Student: The target is the TipAS antibiotic-recognition domain-containing protein from Streptomyces.

Target sequence: MSTTGGCRFAELMVAGTPVDDGAVQAEVDVHYQGVCRFWPPNAAAYKGLGRTYVDDPQFRVNFDRIAEGLAVYQRDAMVVYADARLD

Starting nanobody: QVQLQESGGGLVQAGGSLRLSCAASGTGFSLLITGWYRQAPGKERELVAGINFFGNTEYADSVKSRFTISRDNAKNTVYLQMNSLKPEDTAVYYCAADNFFFPGSEYWGQGTQVTVSS

Computed backbone of the complex, before any changes:
Amino acid sequence: MSTTGGCRFAELMVAGTPVDDGAVQAEVDVHYQGVCRFWPPNAAAYKGLGRTYVDDPQFRVNFDRIAEGLAVYQRDAMVVYADARLD
Amino acid sequence: QVQLQESGGGLVQAGGSLRLSCAASGTGFSLLITGWYRQAPGKERELVAGINFFGNTEYADSVKSRFTISRDNAKNTVYLQMNSLKPEDTAVYYCAADNFFFPGSEYWGQGTQVTVSS
Repeated sequence: MSTTGGCRFAELMVAGTPVDDGAVQAEVDVHYQGVCRFWPPNAAAYKGLGRTYVDDPQFRVNFDRIAEGLAVYQRDAMVVYADARLD
Repeated sequence: QVQLQESGGGLVQAGGSLRLSCAASGTGFSLLITGWYRQAPGKERELVAGINFFGNTEYADSVKSRFTISRDNAKNTVYLQMNSLKPEDTAVYYCAADNFFFPGSEYWGQGTQVTVSS
């Protein structure tokens, strides 16, 4: 049922898991490594990507059709990751 | 489901040029992140060039200024223009893509051989 990264994030969000939880941050790391296979963002760029997921309607719909609020949840999780792990 | 098909490979003399194409079919993916990898005999597959949905590009140091990645979103096609080819560019070139929102669905083409003779 929940075989995609979006489904995994949605399950964590619905369960009320804080964005700084280790399970959430592990899913962010999977996302980051996937992006890095083509374009390795620094901290500012990764945060900017997260902002685009929320602010651009064509991006936001891809998240929020899975679960309402998912784009915001994932953006917030990416900020925590970038601050902790990226330069 | 996404399928990737490379074309444009072949045999070329050193100093020559080739343009590789990678057409995506069966897709609703308007926002793929895409790139080209290559694998020479006995070596690991390496990123040659990548392009994200913003149009930002990344290149391996060994190909900077000689290779250019580009995309045509209307045709769901990614190109690699390879100029000033060297024998060390000889490899199988693979088109690669992933869903940018939910990575892990790794799509790979079958590869196209590029052979650069001296």

Tutor: All the structures and outcomes we discuss are computed predictions, and none is a measurement.

Student: Numbering sequentially along each chain, the first design swaps the binder's alanine 96 to glycine and proline 103 to tyrosine, both in CDR3. What happens?

Tutor: The starting nanobody, our parent, has no reliable pose, so its contacts are unknown. Predicted binding is reduced. This design cannot be placed reliably either, leaving no contacts to explain why.

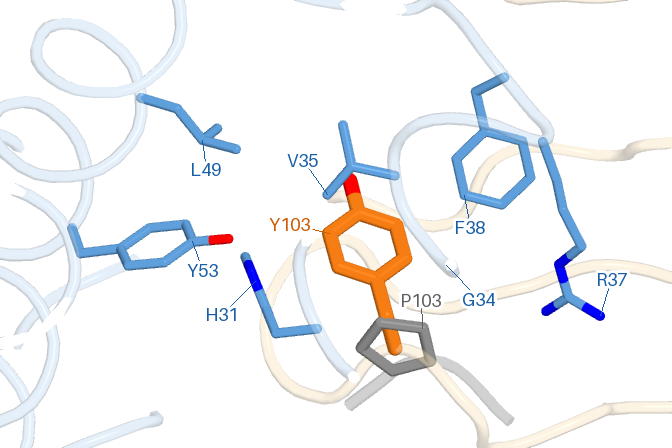
Proline 103 to tyrosine near target His31, Phe38 and Tyr53, with the old side chain gray, the new one orange and target residues blue. In every panel, a dashed line is a polar contact in that particular model; the discussion ignores those that don't recur across predictions.

Student: What about phenylalanine 53 to methionine in CDR2, with phenylalanine 102 to histidine in CDR3?

Tutor: Again the old contacts are unknown. The design underperforms in silico, and its pose remains too uncertain to suggest a reason.

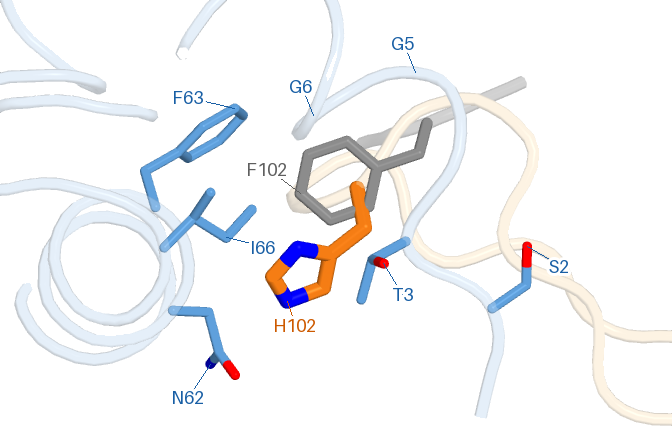
Phenylalanine 102 to histidine, with target Gly5, Phe63 and Ile66.

Student: And glutamate 58 to asparagine in CDR2, with phenylalanine 100 to leucine in CDR3?

Tutor: Neither old residue has a known partner. Predicted binding is greatly improved, and this becomes the parent. In the pose that emerges, Asn58 hydrogen-bonds to the target's Phe38 backbone and rests against its Trp39, while Leu100 meets its Tyr53. A neutral amide and a smaller hydrophobe may suit these aromatic surroundings, though neither swap can be credited alone.

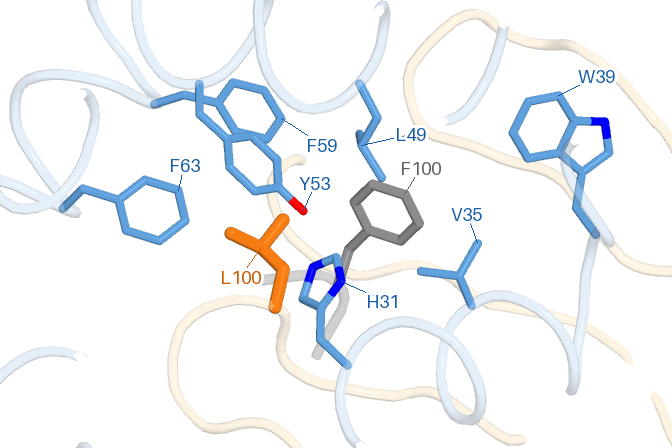
Phenylalanine 100 to leucine, with target Tyr53, Phe59 and Phe63.

Student: How does phenylalanine 54 to aspartate fare?

Tutor: This CDR2 ring lies against target Leu49 and Thr52. The predicted effect is negative. Aspartate finds no lasting partner, and contacts elsewhere rearrange. A short, charged side chain probably cannot replace the ring's nonpolar packing.

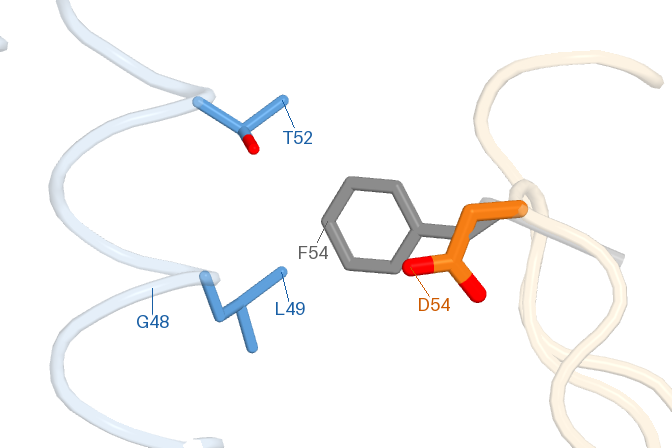
Phenylalanine 54 to aspartate, beside target Leu49 and Thr52.

Student: What of asparagine 56 to tyrosine, also in CDR2?

Tutor: Asn56 sits against target Trp39. The design is predicted to bind worse. Tyrosine keeps that contact, and binder Asn58 now reaches target Pro40, so the contacts do not explain the loss.

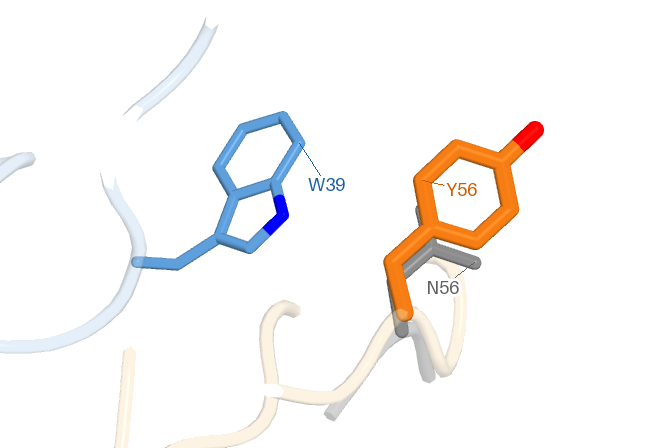
Asparagine 56 to tyrosine, beside target Trp39.

Student: And leucine 31 to glycine in CDR1?

Tutor: Leu31 touches target Gln58, Phe59 and Asn62. Predicted binding is essentially unchanged, and the parent stays. Glycine holds none of those contacts, which suggests they contribute little overall.

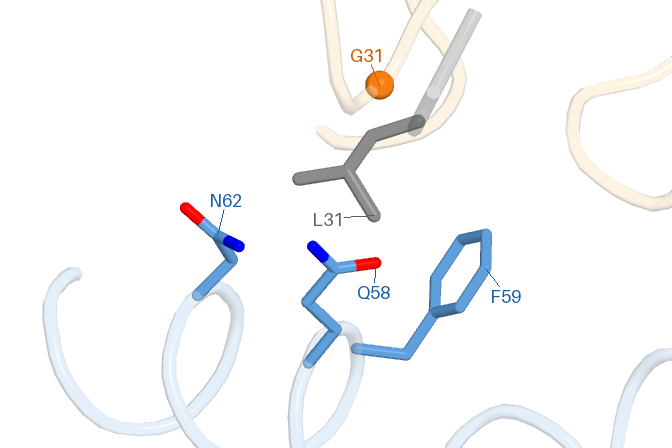
Leucine 31 to glycine, with target Gln58, Phe59 and Asn62.

Student: What about leucine 100 to phenylalanine together with proline 103 to alanine?

Tutor: Leu100 contacts target Tyr53, and Pro103 nestles against target Phe9, Val30 and His31. The pair is predicted to destabilize the complex severely. Phe100 lies instead against target Gly34, Val35 and Phe38, its backbone hydrogen-bonding to His31, while Ala103 only grazes target Val30. The relocated ring, the lost proline packing or both could be responsible.

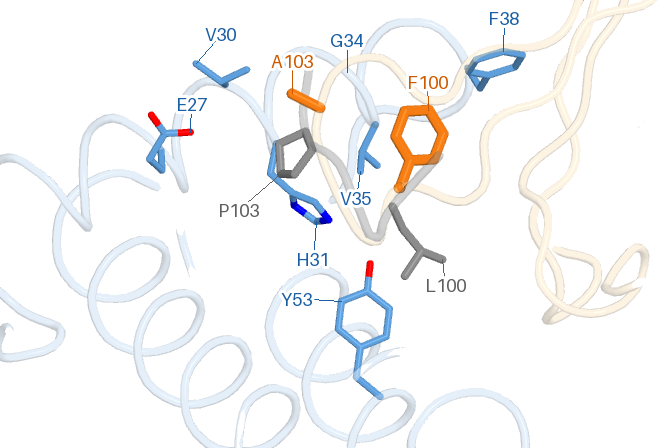
Leucine 100 to phenylalanine and proline 103 to alanine, with target Val30, His31, Phe38 and Tyr53.

Student: What does glutamate 106 to lysine do in CDR3?

Tutor: Glu106 lies along target Arg37 and forms a salt bridge with it. Predicted binding is sharply reduced. Lysine touches target Phe38 but brings a positive charge close to that arginine, and the pose shifts. Turning attraction into repulsion is the likely cause.

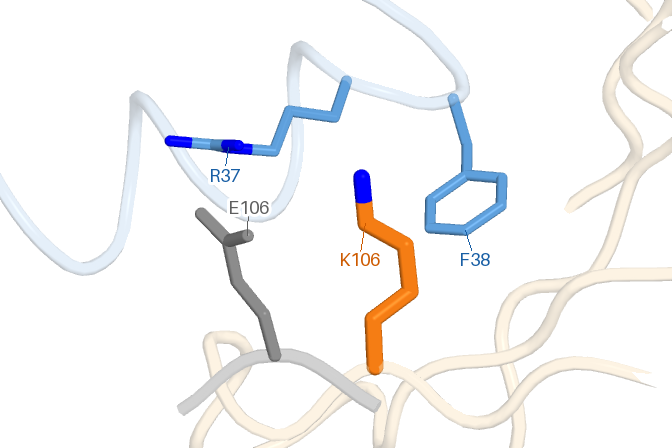
Glutamate 106 to lysine, beside target Arg37 and Phe38.

Student: Next is isoleucine 33 to methionine in CDR1, with phenylalanine 102 to glutamine.

Tutor: Ile33 contacts target Val35 and Phe38, and Phe102 contacts target Cys7 and Ile66. This design underperforms the parent in silico. Met33 keeps both partners and adds target Trp39, but Gln102 merely brushes target Gly5. Lost packing at 102 may matter, though the swaps cannot be separated.

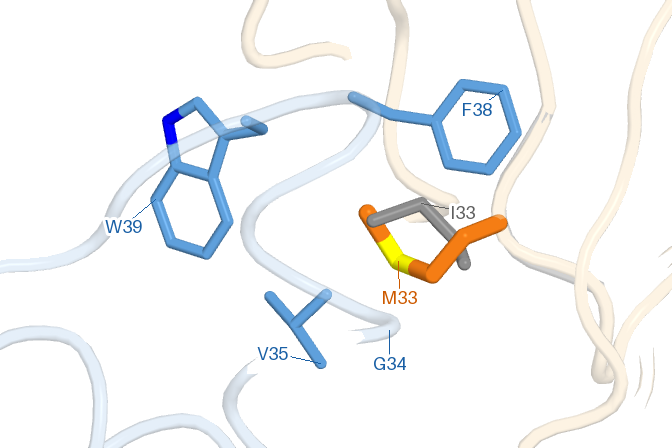
Isoleucine 33 to methionine, with target Val35, Phe38 and Trp39.

Student: And phenylalanine 54 to arginine, with aspartate 98 to tryptophan in CDR3?

Tutor: Phe54 covers target Leu49 and Thr52, while Asp98 forms a salt bridge with target Arg37 and touches the neighboring Phe38. The predicted effect is strongly negative. Arg54 scarcely reaches target Thr52, and Trp98 spreads over target His31, Gly34, Val35 and Phe38. Losing Phe54 is unfavorable with aspartate too, so it plausibly contributes, and tryptophan's bulk may add to the cost.

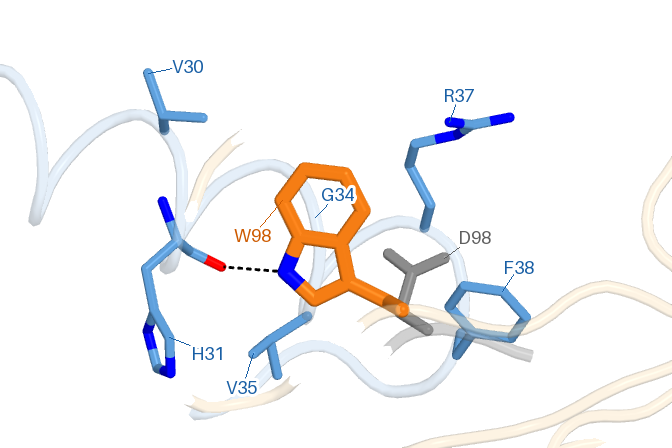
Aspartate 98 to tryptophan, with target His31, Gly34, Val35 and Phe38.

Student: How about serine 30 to phenylalanine and glycine 35 to alanine, both in CDR1?

Tutor: Ser30 hydrogen-bonds to target Gln58, and Gly35 lightly touches target Phe38. The design is predicted to bind far worse, and no dependable pose remains. A lost hydrogen bond or crowding near that target ring is conceivable, but there are no new contacts to judge by.

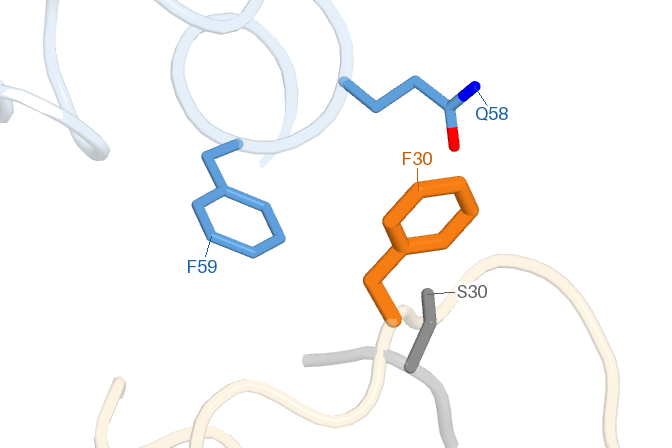
Serine 30 to phenylalanine, with target Gln58 and Phe59.

Student: What happens with aspartate 98 to leucine alone?

Tutor: Asp98 has that salt bridge to target Arg37 and its contact with Phe38. The swap is predicted to stabilize the complex greatly, giving a new parent. Leu98 settles against Gly34, Val35 and Phe38 on a target helix, and binder Glu106 also gains contact with that ring. This patch is largely nonpolar, so covering it with leucine probably avoids the cost of stripping water from a charge, outweighing the lost salt bridge.

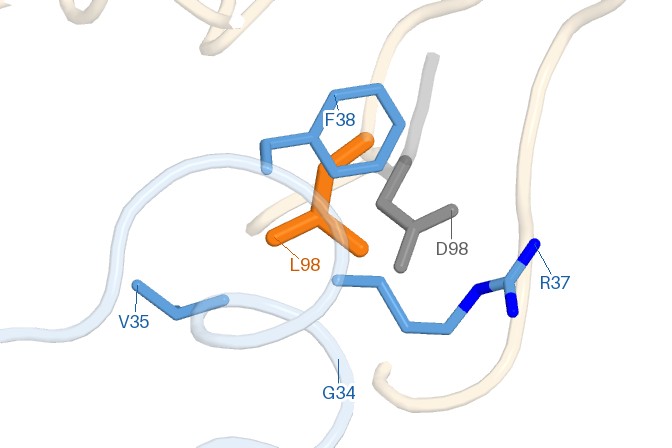
Aspartate 98 to leucine, with target Gly34, Val35, Arg37 and Phe38.

Student: And alanine 96 to serine, with proline 103 to methionine?

Tutor: Ala96 touches target Phe38, and Pro103 still meets target Phe9, Val30 and His31. Predicted binding is much reduced. Ser96 keeps its partner, Met103 contacts target Gly5 and His31, and binder Glu106 loses target Phe38. A hydroxyl may suit that ring poorly, or methionine may loosen the loop.

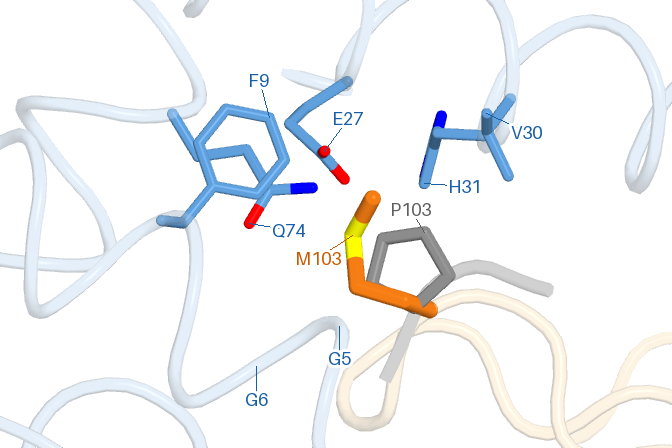
Proline 103 to methionine, with target Gly5, Phe9, Val30 and His31.

Student: What of glycine 50 to alanine in CDR2, with leucine 98 to lysine?

Tutor: Gly50 just skims target Phe38, while Leu98 covers target Gly34, Val35 and Phe38. The design underperforms badly in silico. Both new residues contact that ring, but binder positions 98 and 33 lose target Val35. Returning a charge to this nonpolar patch is a likely cost, although the added methyl at 50 could also crowd it.

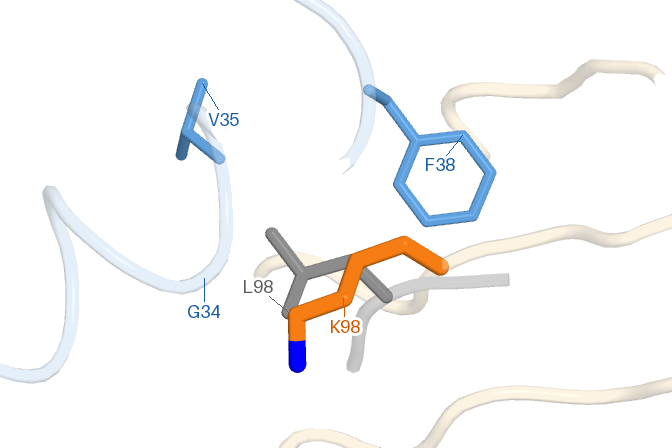
Leucine 98 to lysine, with target Gly34, Val35 and Phe38.

Student: How does glycine 104 to tyrosine fare in CDR3?

Tutor: Gly104 makes only glancing contact with target Val30. The predicted effect is about neutral, so the parent is kept. Tyrosine lies against target Phe9 and His31 and hydrogen-bonds to target Gln74. However, binder Pro103 loses those same two rings and binder Ser30 loses its hydrogen bond, so gains and losses may cancel.

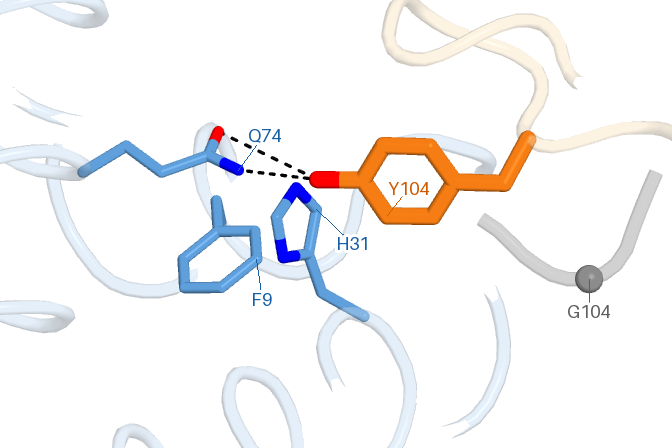
Glycine 104 to tyrosine near target Phe9, His31 and Gln74, with the old binder overlaid on the new pose.

Student: And phenylalanine 53 to histidine?

Tutor: Phe53 rests on target Leu49 and Phe59. The swap is predicted to destabilize the complex. Histidine keeps both partners, but its smaller, more polar ring probably matches these hydrophobic residues less well.

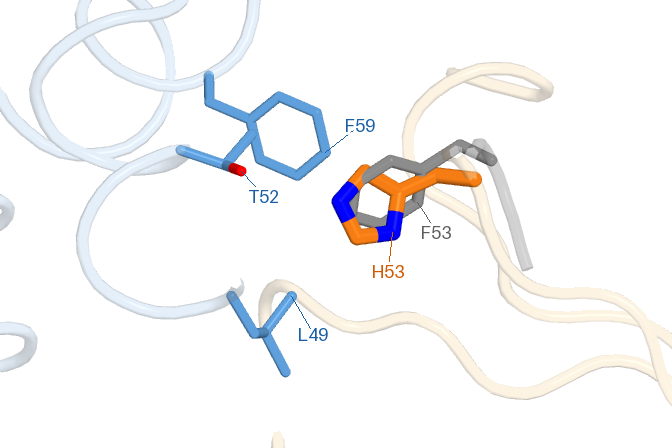
Phenylalanine 53 to histidine, with target Leu49, Thr52 and Phe59.

Student: What about alanine 96 to isoleucine and phenylalanine 101 to glutamine, both in CDR3?

Tutor: Ala96 abuts target Phe38, and Phe101 sits among target Phe59, Asn62 and Phe63. The design is predicted to bind much worse. Gln101 hydrogen-bonds to the target's Asn62 backbone and touches its Phe63 and Ile66, but leaves its Phe59. Ile96 still meets target Phe38, while the binder's framework Tyr37 loses it. Both crowding and lost aromatic packing are plausible.

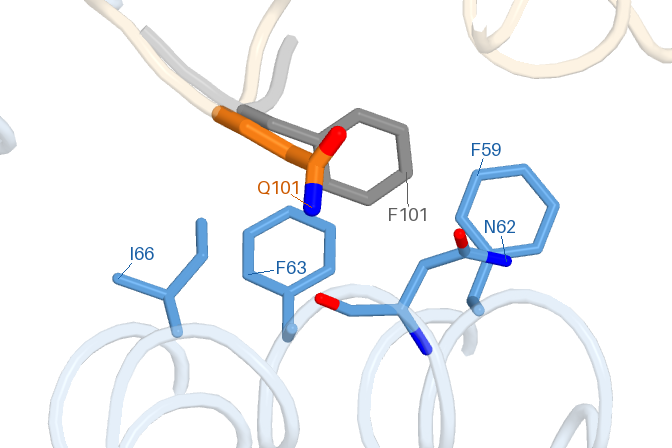
Phenylalanine 101 to glutamine, with target Phe59, Asn62, Phe63 and Ile66.

Student: Next is phenylalanine 102 to arginine, with proline 103 to serine.

Tutor: Phe102 contacts target Gly6, Cys7 and Ile66, and Pro103 contacts target Phe9, Val30 and His31. This design outperforms the parent in silico and replaces it. Arg102 hydrogen-bonds to the target's Gly5 backbone and lies against its Gly6, while Ser103 hydrogen-bonds to target Glu27. Glycines leave their backbone accessible, so polar partners may suit this region, though the gain belongs to the pair.

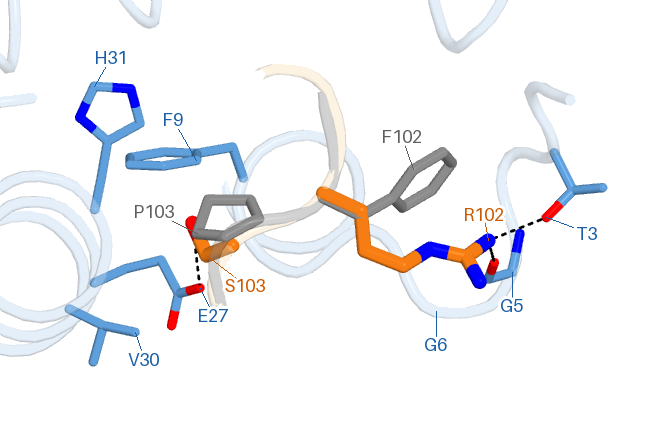
Phenylalanine 102 to arginine and proline 103 to serine, with target Gly5, Gly6 and Glu27.

Student: And leucine 100 to phenylalanine, with glycine 104 to leucine?

Tutor: Leu100 now touches target Tyr53 and Phe59, and Gly104 grazes target Val30. The predicted effect is negative. Phe100 adds target Phe63 and Leu104 meets target Val30 and His31, but binder Ser103 loses its hydrogen bond and binder Leu98 loses target Gly34. The extra bulk may displace useful neighbors.

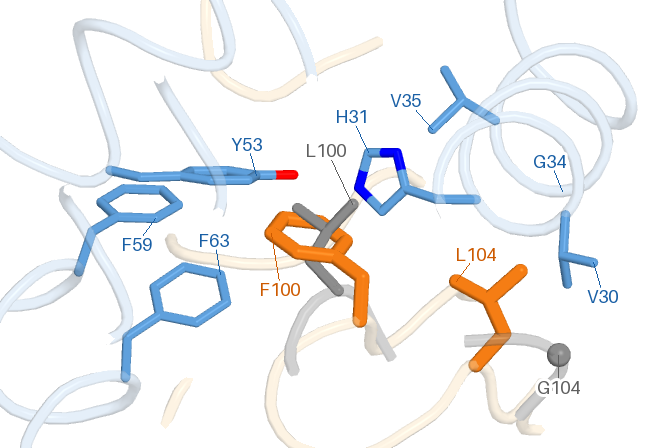
Leucine 100 to phenylalanine and glycine 104 to leucine, with target Val30, His31, Tyr53 and Phe63.

Student: Which design is best overall?

Tutor: The one carrying Asn58, Leu98, Leu100, Arg102 and Ser103. It has a confidently modelled interface and is predicted to bind far better than the start.

Its sequence: QVQLQESGGGLVQAGGSLRLSCAASGTGFSLLITGWYRQAPGKERELVAGINFFGNTNYADSVKSRFTISRDNAKNTVYLQMNSLKPEDTAVYYCAALNLFRSGSEYWGQGTQVTVSS

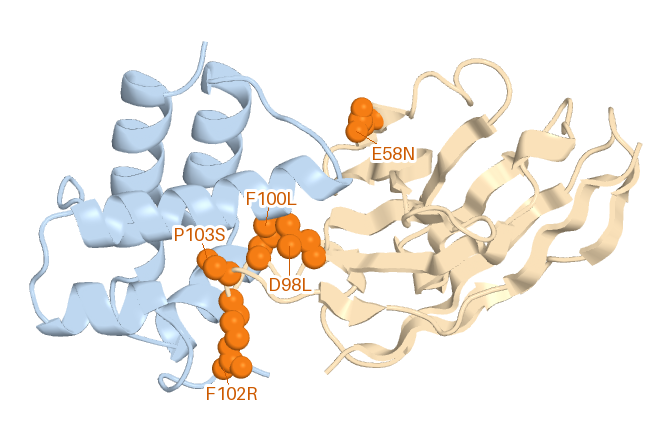
The whole final complex, with the target pale blue, the binder pale orange and side chains that differ from the start as orange spheres.

Student: So what does this target want from a binder?

Tutor: The predictions favor nonpolar cover for target Gly34, Val35 and Phe38, most clearly from leucine at binder position 98. Binder Ile33, Tyr37, Leu47 and Ala96 also surround that ring, and Asn58 bonds to its backbone. They favor hydrophobic side chains along the target surface from Leu49 to Phe63 too, supplied by binder Phe53, Phe54, Leu100 and Phe101. Polar groups do well with specific partners: binder Glu106 with target Arg37, and binder Arg102 and Ser103, taken together, with target Gly5 and Glu27.

They disfavor a positive charge at binder position 106, charges at 54 or 98, and a more polar ring at 53. Paired swaps also suggest, less firmly, keeping alanine at 96 and avoiding phenylalanine at 100. Adding contacts alone does not reliably improve predicted binding, so the side chain's chemistry should match the patch it covers.